Scientist: A glycine sits in a strand of our target, the gammaproteobacterial Co2+/Mg2+ efflux protein ApaG, where a 69-residue minibinder pairs with its backbone.

The target sequence: MQLSNLISVQVNSNFIEQREADNQTLYVFGYHITIVNNSNEPVQLLRRHWLITDSDGNQSEVEGEGVVGLQPTIEANGEFQYSSGSTFKTQVGTMQGKFMMVDATGQPFDVAIEPFLLADSTMIH

The starting binder: MEELVEKAFSLFTSSKKFIGSGTSIFSLLPREDDGEWVLYVSFNINGKEINVKIKNDKDLEDMYKKYLD

Co-folded model of the target and the binder:
């Protein structure tokens, strides 16, 4: 069983507000990320990659080292959590990506972040 | 610390400079380091990733004035 199958990424998102800036409407979303290590060995998060898609089909990418300025080690059967916010030009969008990690021996592996929807709940019927 | 998190979230979602910089992402983590609460903050602005540690309202005000005002 691959180690990546034992790392769970859970995302809870919510619409925060619509804002007006420089003659355009922007949509603010919050999301809380929980990374659960269901394995019997520590793993360390080294890098992140996000693919962000709005409802007009425009895509952007964000990539960098760690999260929140940290490269956390998530102990066996432990977890790590953090919160984020993002702003879209459309009322609906998606985010997906990956965390790039290493196992206890320093061997790299990726953990997918499955696409999640960012939408104002009043727009979903 | 919950108040500091809420203030940070409000600053990012109300900063015209941050919001207008394209697809903007910020991240927050309150963590207790050696008995002291620290808010870890990460965000991108003007193509640069910024990471700061915020311990109090003064630190938050300094971050805002330097990057988001």
């Amino acid at each position: 069983m691959q180690l990546s199958n034992l790392i769970s990424v859970q995302v809870n998102s919510n619409f925060i507000e619509q804002r007006e800036a420089d003659n355009q409407t922007l949509y603010v979303f919050g999301y809380h990320i929980t990374i659960v290590n269901n394995s019997n060995e520590p793993v360390q998060l080294l890098r992140r990659h996000w693919l962000i898609t709005d409802s007009d089909g425009n895509q952007s990418e964000v990539e960098g080292e760690g999260v929140v300025g940290l490269q956390p080690t998530i102990e066996a059967n432990g977890e790590f959590q953090y919160s984020s916010g993002s702003t879209f030009k459309t009322q609906v969008g998606t985010m997906q990506g990956k965390f790039m990690m290493v196992d206890a021996t320093g061997q790299p592996f990726d953990v997918a972040i499955e696409p999640f929807l960012l939408a104002d709940s009043t727009m979903i019927h | 610390m919950e108040e500091l998190v809420e203030k940070a979230f409000s600053l990012f979602t109300s900063s015209k400079k941050f919001i207008g910089s394209g697809t903007s992402i910020f991240s927050l983590l309150p963590r207790e380091d050696d008995g002291e609460w620290v808010l870890y903050v990460s965000f991108n602005i003007n193509g640069k990733e910024i990471n700061v540690k915020i311990k109090n309202d003064k630190d938050l005000e300094d971050m805002y004035k330097k990057y988001l005002d």

Colleague: Every structure and outcome here comes from computation, with no affinity measured. Each mutant is compared with the working design, the best binder so far.

Scientist: Binder Ser27, in the first strand, lies against target Tyr82 and hydrogen-bonds to Ser84. With Ser27→Trp, would the complex be more or less stable?

Colleague: Far less stable, by prediction. No reliable binding arrangement emerges, perhaps because the indole cannot fit beside the paired strands.

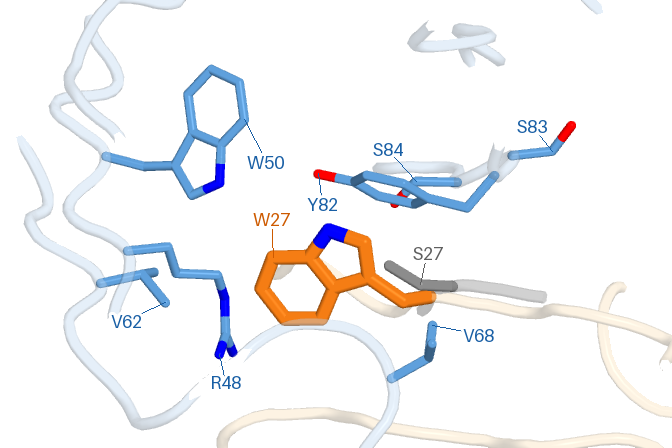
Ser27→Trp, with the old side chain gray, the new one orange, and target residues including Tyr82 and Ser84 blue. Each close-up shows one of several predicted models, with close polar atoms joined by dashes; a bond that most other predictions lack is treated as absent in the text.

Scientist: Binder loop residue Ser24 shares a backbone hydrogen bond with target Thr87. How does Ser24→Tyr alter recognition?

Colleague: Predicted recognition worsens. Tyrosine loses that bond and only grazes target Gly85, Ser86 and Thr87, suggesting a displaced loop.

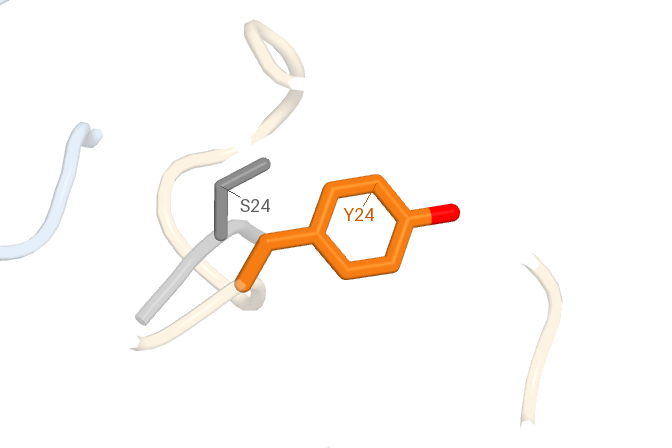
Ser24→Tyr, with no target residue near enough to draw.

Scientist: Binder Phe26, in the first strand, rests on target Gly85 and makes backbone hydrogen bonds with it and Ser84. Is weaker binding predicted for Phe26→Ser?

Colleague: Yes, much weaker binding is predicted. The binder's placement becomes uncertain. The original ring probably covers the space left by glycine's missing side chain.

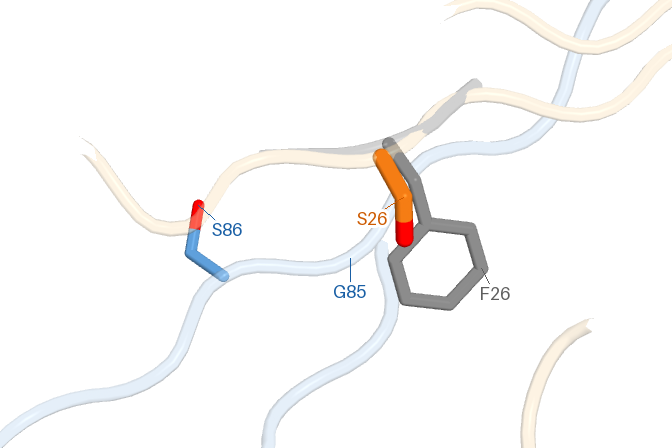
Phe26→Ser beside target Gly85 and Ser86.

Scientist: Would Ser27→Thr, beside target Tyr82 and Ser84, raise or lower stability?

Colleague: Modelled stability falls. Threonine keeps both contacts and adds target Val68, with more packing elsewhere, so the contacts don't explain the loss.

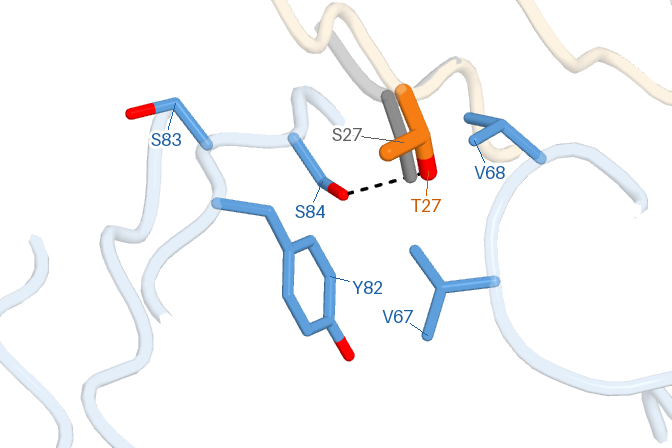
Ser27→Thr near target Val68, Tyr82 and Ser84.

Scientist: Phe9, in the binder's first helix, touches target Ile16. What does Phe9→Tyr do to recognition?

Colleague: It is predicted to worsen. The Ile16 contact survives, though the added hydroxyl may be costly to bury.

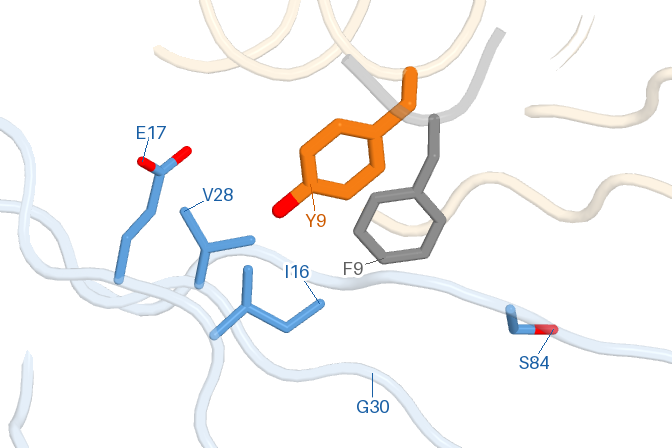
Phe9→Tyr near target Ile16 and Val28.

Scientist: Is Phe26→Val, replacing the ring over target Gly85, expected to weaken binding?

Colleague: Yes, far weaker binding is expected, with no dependable docking. Hydrophobicity alone seems insufficient here.

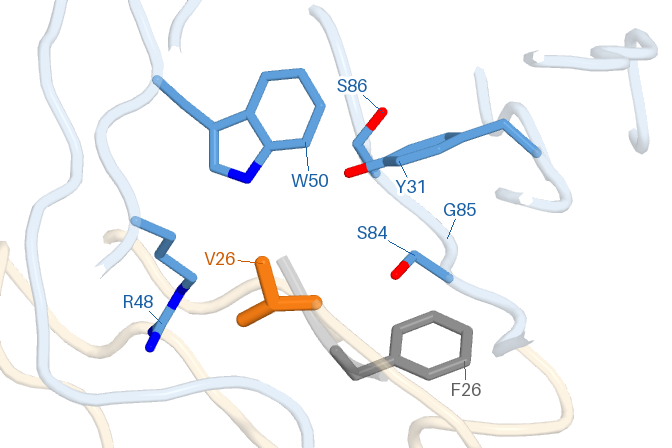
Phe26→Val laid onto the earlier design's pose, near target Ser84 and Gly85.

Scientist: Binder Thr13, in the first helix, touches target Val28 and hydrogen-bonds through its backbone to Arg19. Is the complex more or less stable with Thr13→Gln?

Colleague: Less stable, as computed. Both contacts persist and target Ile16 joins them, leaving the cause unclear.

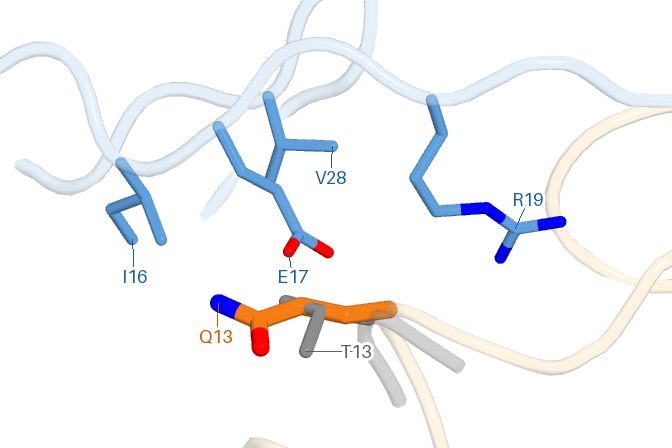
Thr13→Gln among target Ile16, Arg19 and Val28.

Scientist: How does recognition respond to Ser27→Glu, replacing the hydroxyl next to target Tyr82 and Ser84?

Colleague: It worsens in the prediction. Glutamate forms a salt bridge with target Arg48 and bonds to Val68's backbone, but loses the Ser84 bond. Taken together, the changes here suggest that serine's small size matters.

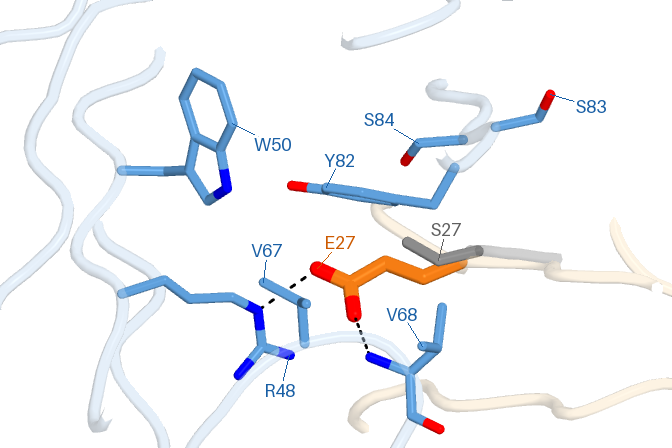
Ser27→Glu near target Arg48, Val68 and Tyr82.

Scientist: Leu29, in the binder's first strand, nestles against target Val68 and Phe80. Would the Leu29→Pro mutant be expected to bind less well?

Colleague: Yes, a large loss is predicted, and no convincing complex forms. Proline lacks an amide hydrogen and probably distorts the pairing strand.

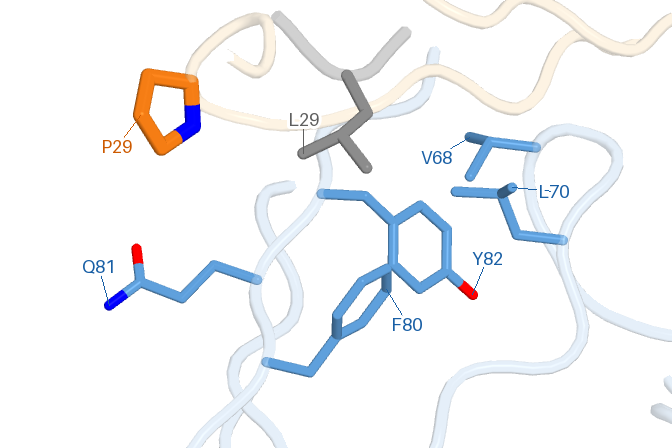
Leu29→Pro laid onto the earlier design's pose, near target Val68 and Phe80.

Scientist: Back at the backbone link to target Thr87, would Ser24→Leu make the complex more or less stable?

Colleague: Much less stable in the model, with no trustworthy placement. The loop seems to prefer serine, although size alone cannot explain leucine faring worse than tyrosine.

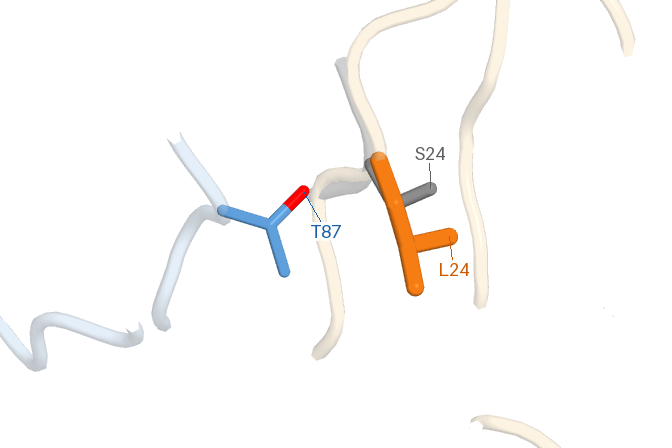
Ser24→Leu beside target Thr87.

Scientist: Asn44, in the binder's second strand, only brushes target Arg48 and Val62. How does Asn44→Phe alter recognition?

Colleague: Predicted recognition improves, and this becomes the working design. The ring settles on Val62, plausibly covering exposed hydrophobic surface. Meanwhile binder Ile25 leaves target Ile52, and binder Ser24 trades its backbone pairing with target Thr87 for another hydrogen bond to it.

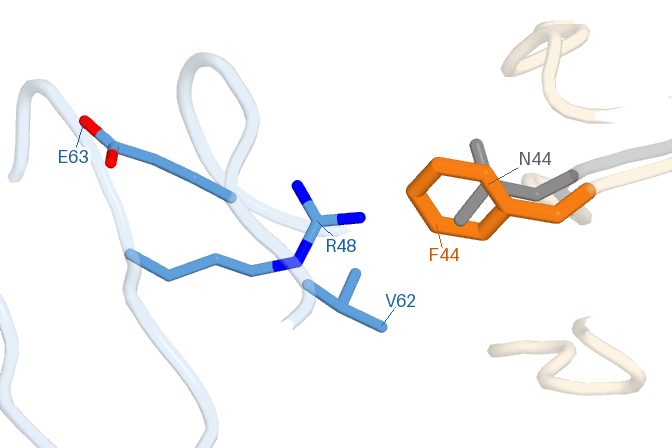
Asn44→Phe near target Arg48, Val62 and Glu63.

Scientist: Binder loop residue Thr23 now just skims target Val62. Is Thr23→Asn predicted to weaken binding?

Colleague: Yes, much weaker binding is expected. Asparagine hardly reaches target Ser60, and among several shifts, binder Phe26 loses its bond to target Ser84. Threonine may help shape the loop.

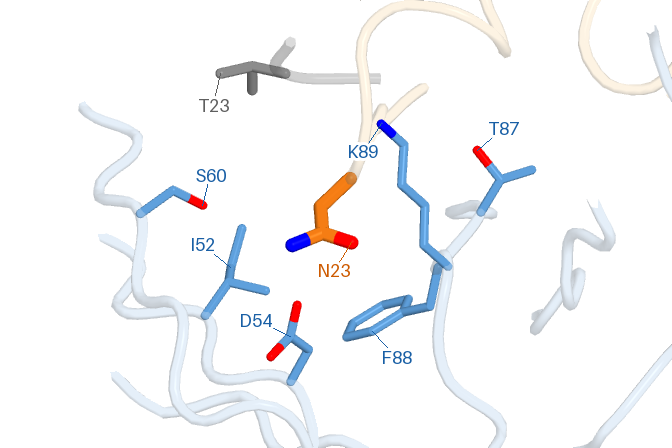
Thr23→Asn, with the old binder laid onto the new pose, near target Ser60 and Thr87.

Scientist: Tyr40, in the binder's second strand, leans on target Leu70. Would Tyr40→Arg raise or lower stability?

Colleague: Computed stability drops sharply. Arginine still reaches Leu70, but a flexible, charged chain probably suits leucine less than a ring does.

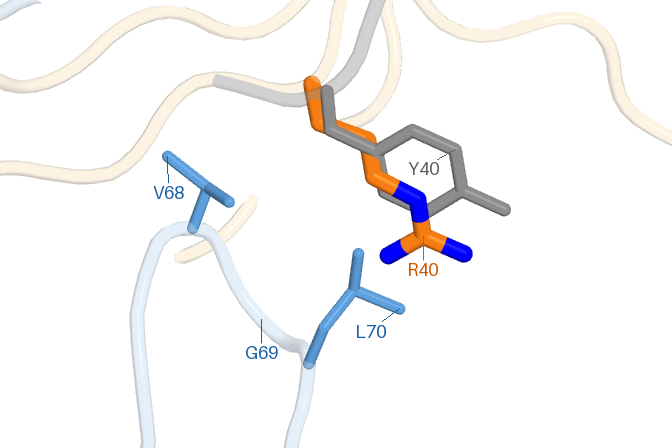
Tyr40→Arg beside target Val68, Gly69 and Leu70.

Scientist: Binder Thr13 now contacts target Ile16, Val28 and Arg19. How does Thr13→Val affect recognition?

Colleague: It worsens in the model. Of those contacts, only Val28 remains. Since glutamine also falls short, being both compact and polar may matter.

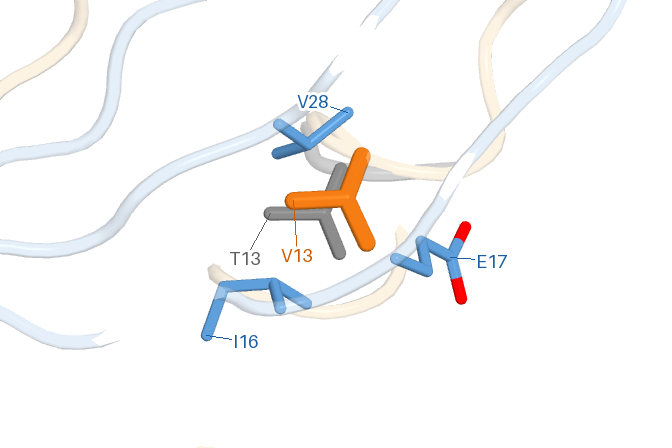
Thr13→Val near target Ile16 and Val28.

Scientist: Binder Phe26 now lies across target Ser84 and Gly85. Is the Phe26→Asn mutant expected to bind less well?

Colleague: Yes, far less well by prediction, with no well-defined binding mode. Like serine and valine, asparagine presumably cannot replace the broad ring.

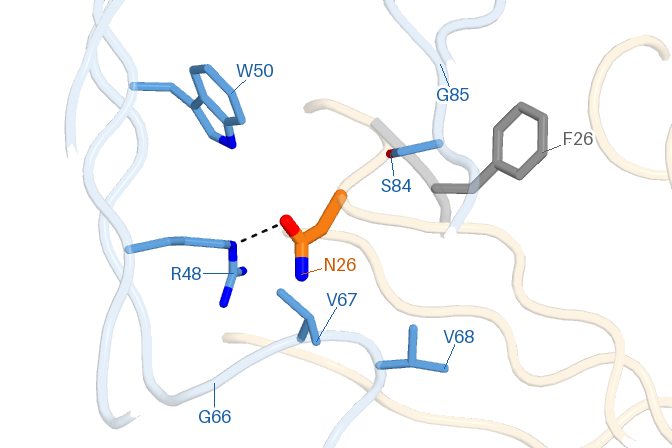
Phe26→Asn with target Arg48, Trp50, Ser84 and Gly85.

Scientist: Binder Phe44 covers target Val62. With Phe44→Trp, is the complex more or less stable?

Colleague: About equally stable, as modelled. Tryptophan also covers Val62, so either ring apparently serves. The working design keeps phenylalanine.

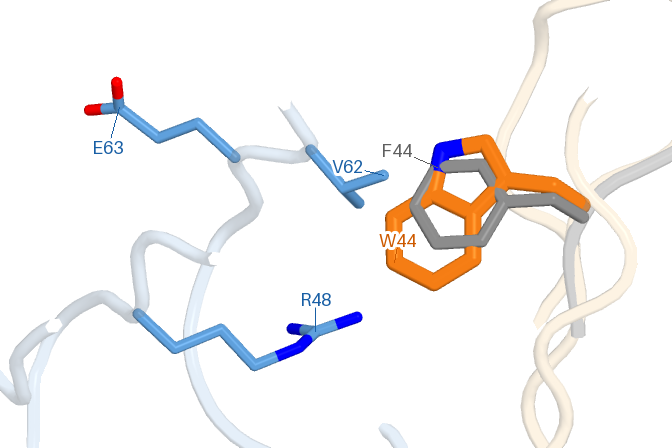
Phe44→Trp near target Arg48, Val62 and Glu63.

Scientist: And how does Phe44→Lys, at that same contact, alter recognition?

Colleague: Predicted recognition worsens greatly. Lysine touches target Val62 and bonds to Glu63's backbone, but it lacks a flat face, and nearby target Arg48 may repel it.

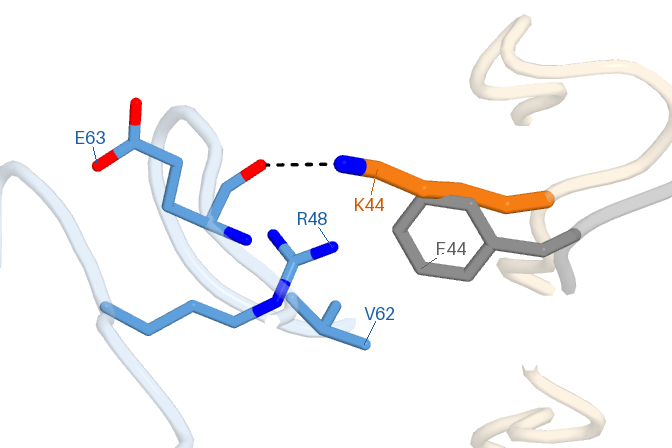
Phe44→Lys near target Arg48, Val62 and Glu63.

Scientist: Gly22, in the binder's loop, has no consistent target contact. Is weaker binding predicted for Gly22→Lys?

Colleague: No, better binding is predicted, and the change joins the working design. Lysine has no lasting contact either. Binder Ser24 regains its backbone pairing with target Thr87, while binder Phe26 loses its contacts with target Ser84. Replacing flexible glycine may steady the loop.

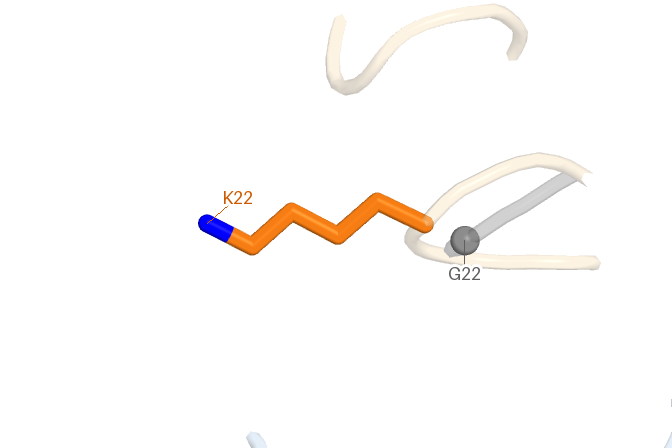
Gly22→Lys, with no target residue near enough to draw.

Scientist: Binder Thr23 still only grazes target Val62. Would Thr23→Phe make the complex more or less stable?

Colleague: Far less stable, by prediction. The ring meets target Ser60, which doesn't explain the loss. As with asparagine, the loop may miss threonine's branched shape.

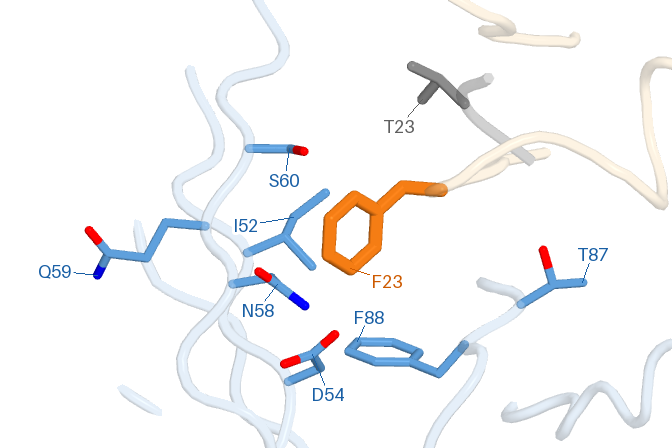
Thr23→Phe near target Ile52, Ser60 and Phe88.

Scientist: Which design comes out best overall?

Colleague: Asn44→Phe + Gly22→Lys, predicted to bind far better than the start, with a confidently modelled interface.

Its sequence: MEELVEKAFSLFTSSKKFIGSKTSIFSLLPREDDGEWVLYVSFFINGKEINVKIKNDKDLEDMYKKYLD

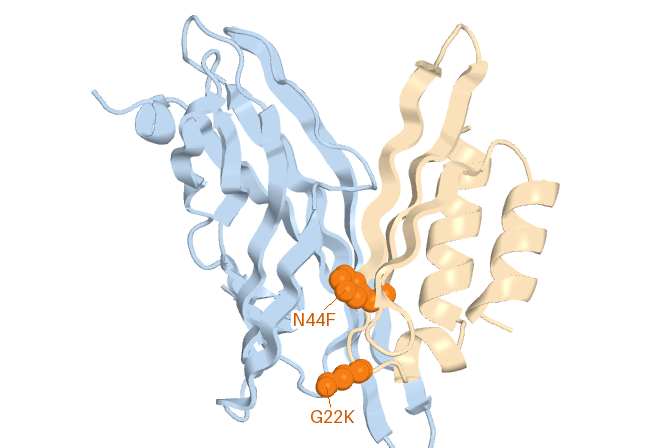
The final complex, with the target pale blue, the binder pale orange, and binder Lys22 and Phe44 as orange spheres.

Scientist: So what does this target want from a binder?

Colleague: The predictions favor backbone pairing, with binder Ser24, Phe26 and Leu28 bonded to target Thr87, Gly85 and Ser83, respectively. Along that stretch of the binder they prefer an aromatic ring at 26, small serines at 24 and 27, and leucine at 29 against target Val68 and Phe80. In the preceding loop they favor threonine at 23 and lysine over glycine at 22.

Around the strand, they favor binder rings on the target's aliphatic side chains: Phe9 on Ile16, Tyr40 on Leu70, and phenylalanine or tryptophan at 44 on Val62. Binder Thr13 suits the spot by target Val28. The predictions argue against proline in the pairing strand, larger residues at the two serines, and positive charge at 40 or 44, even when a change adds contacts.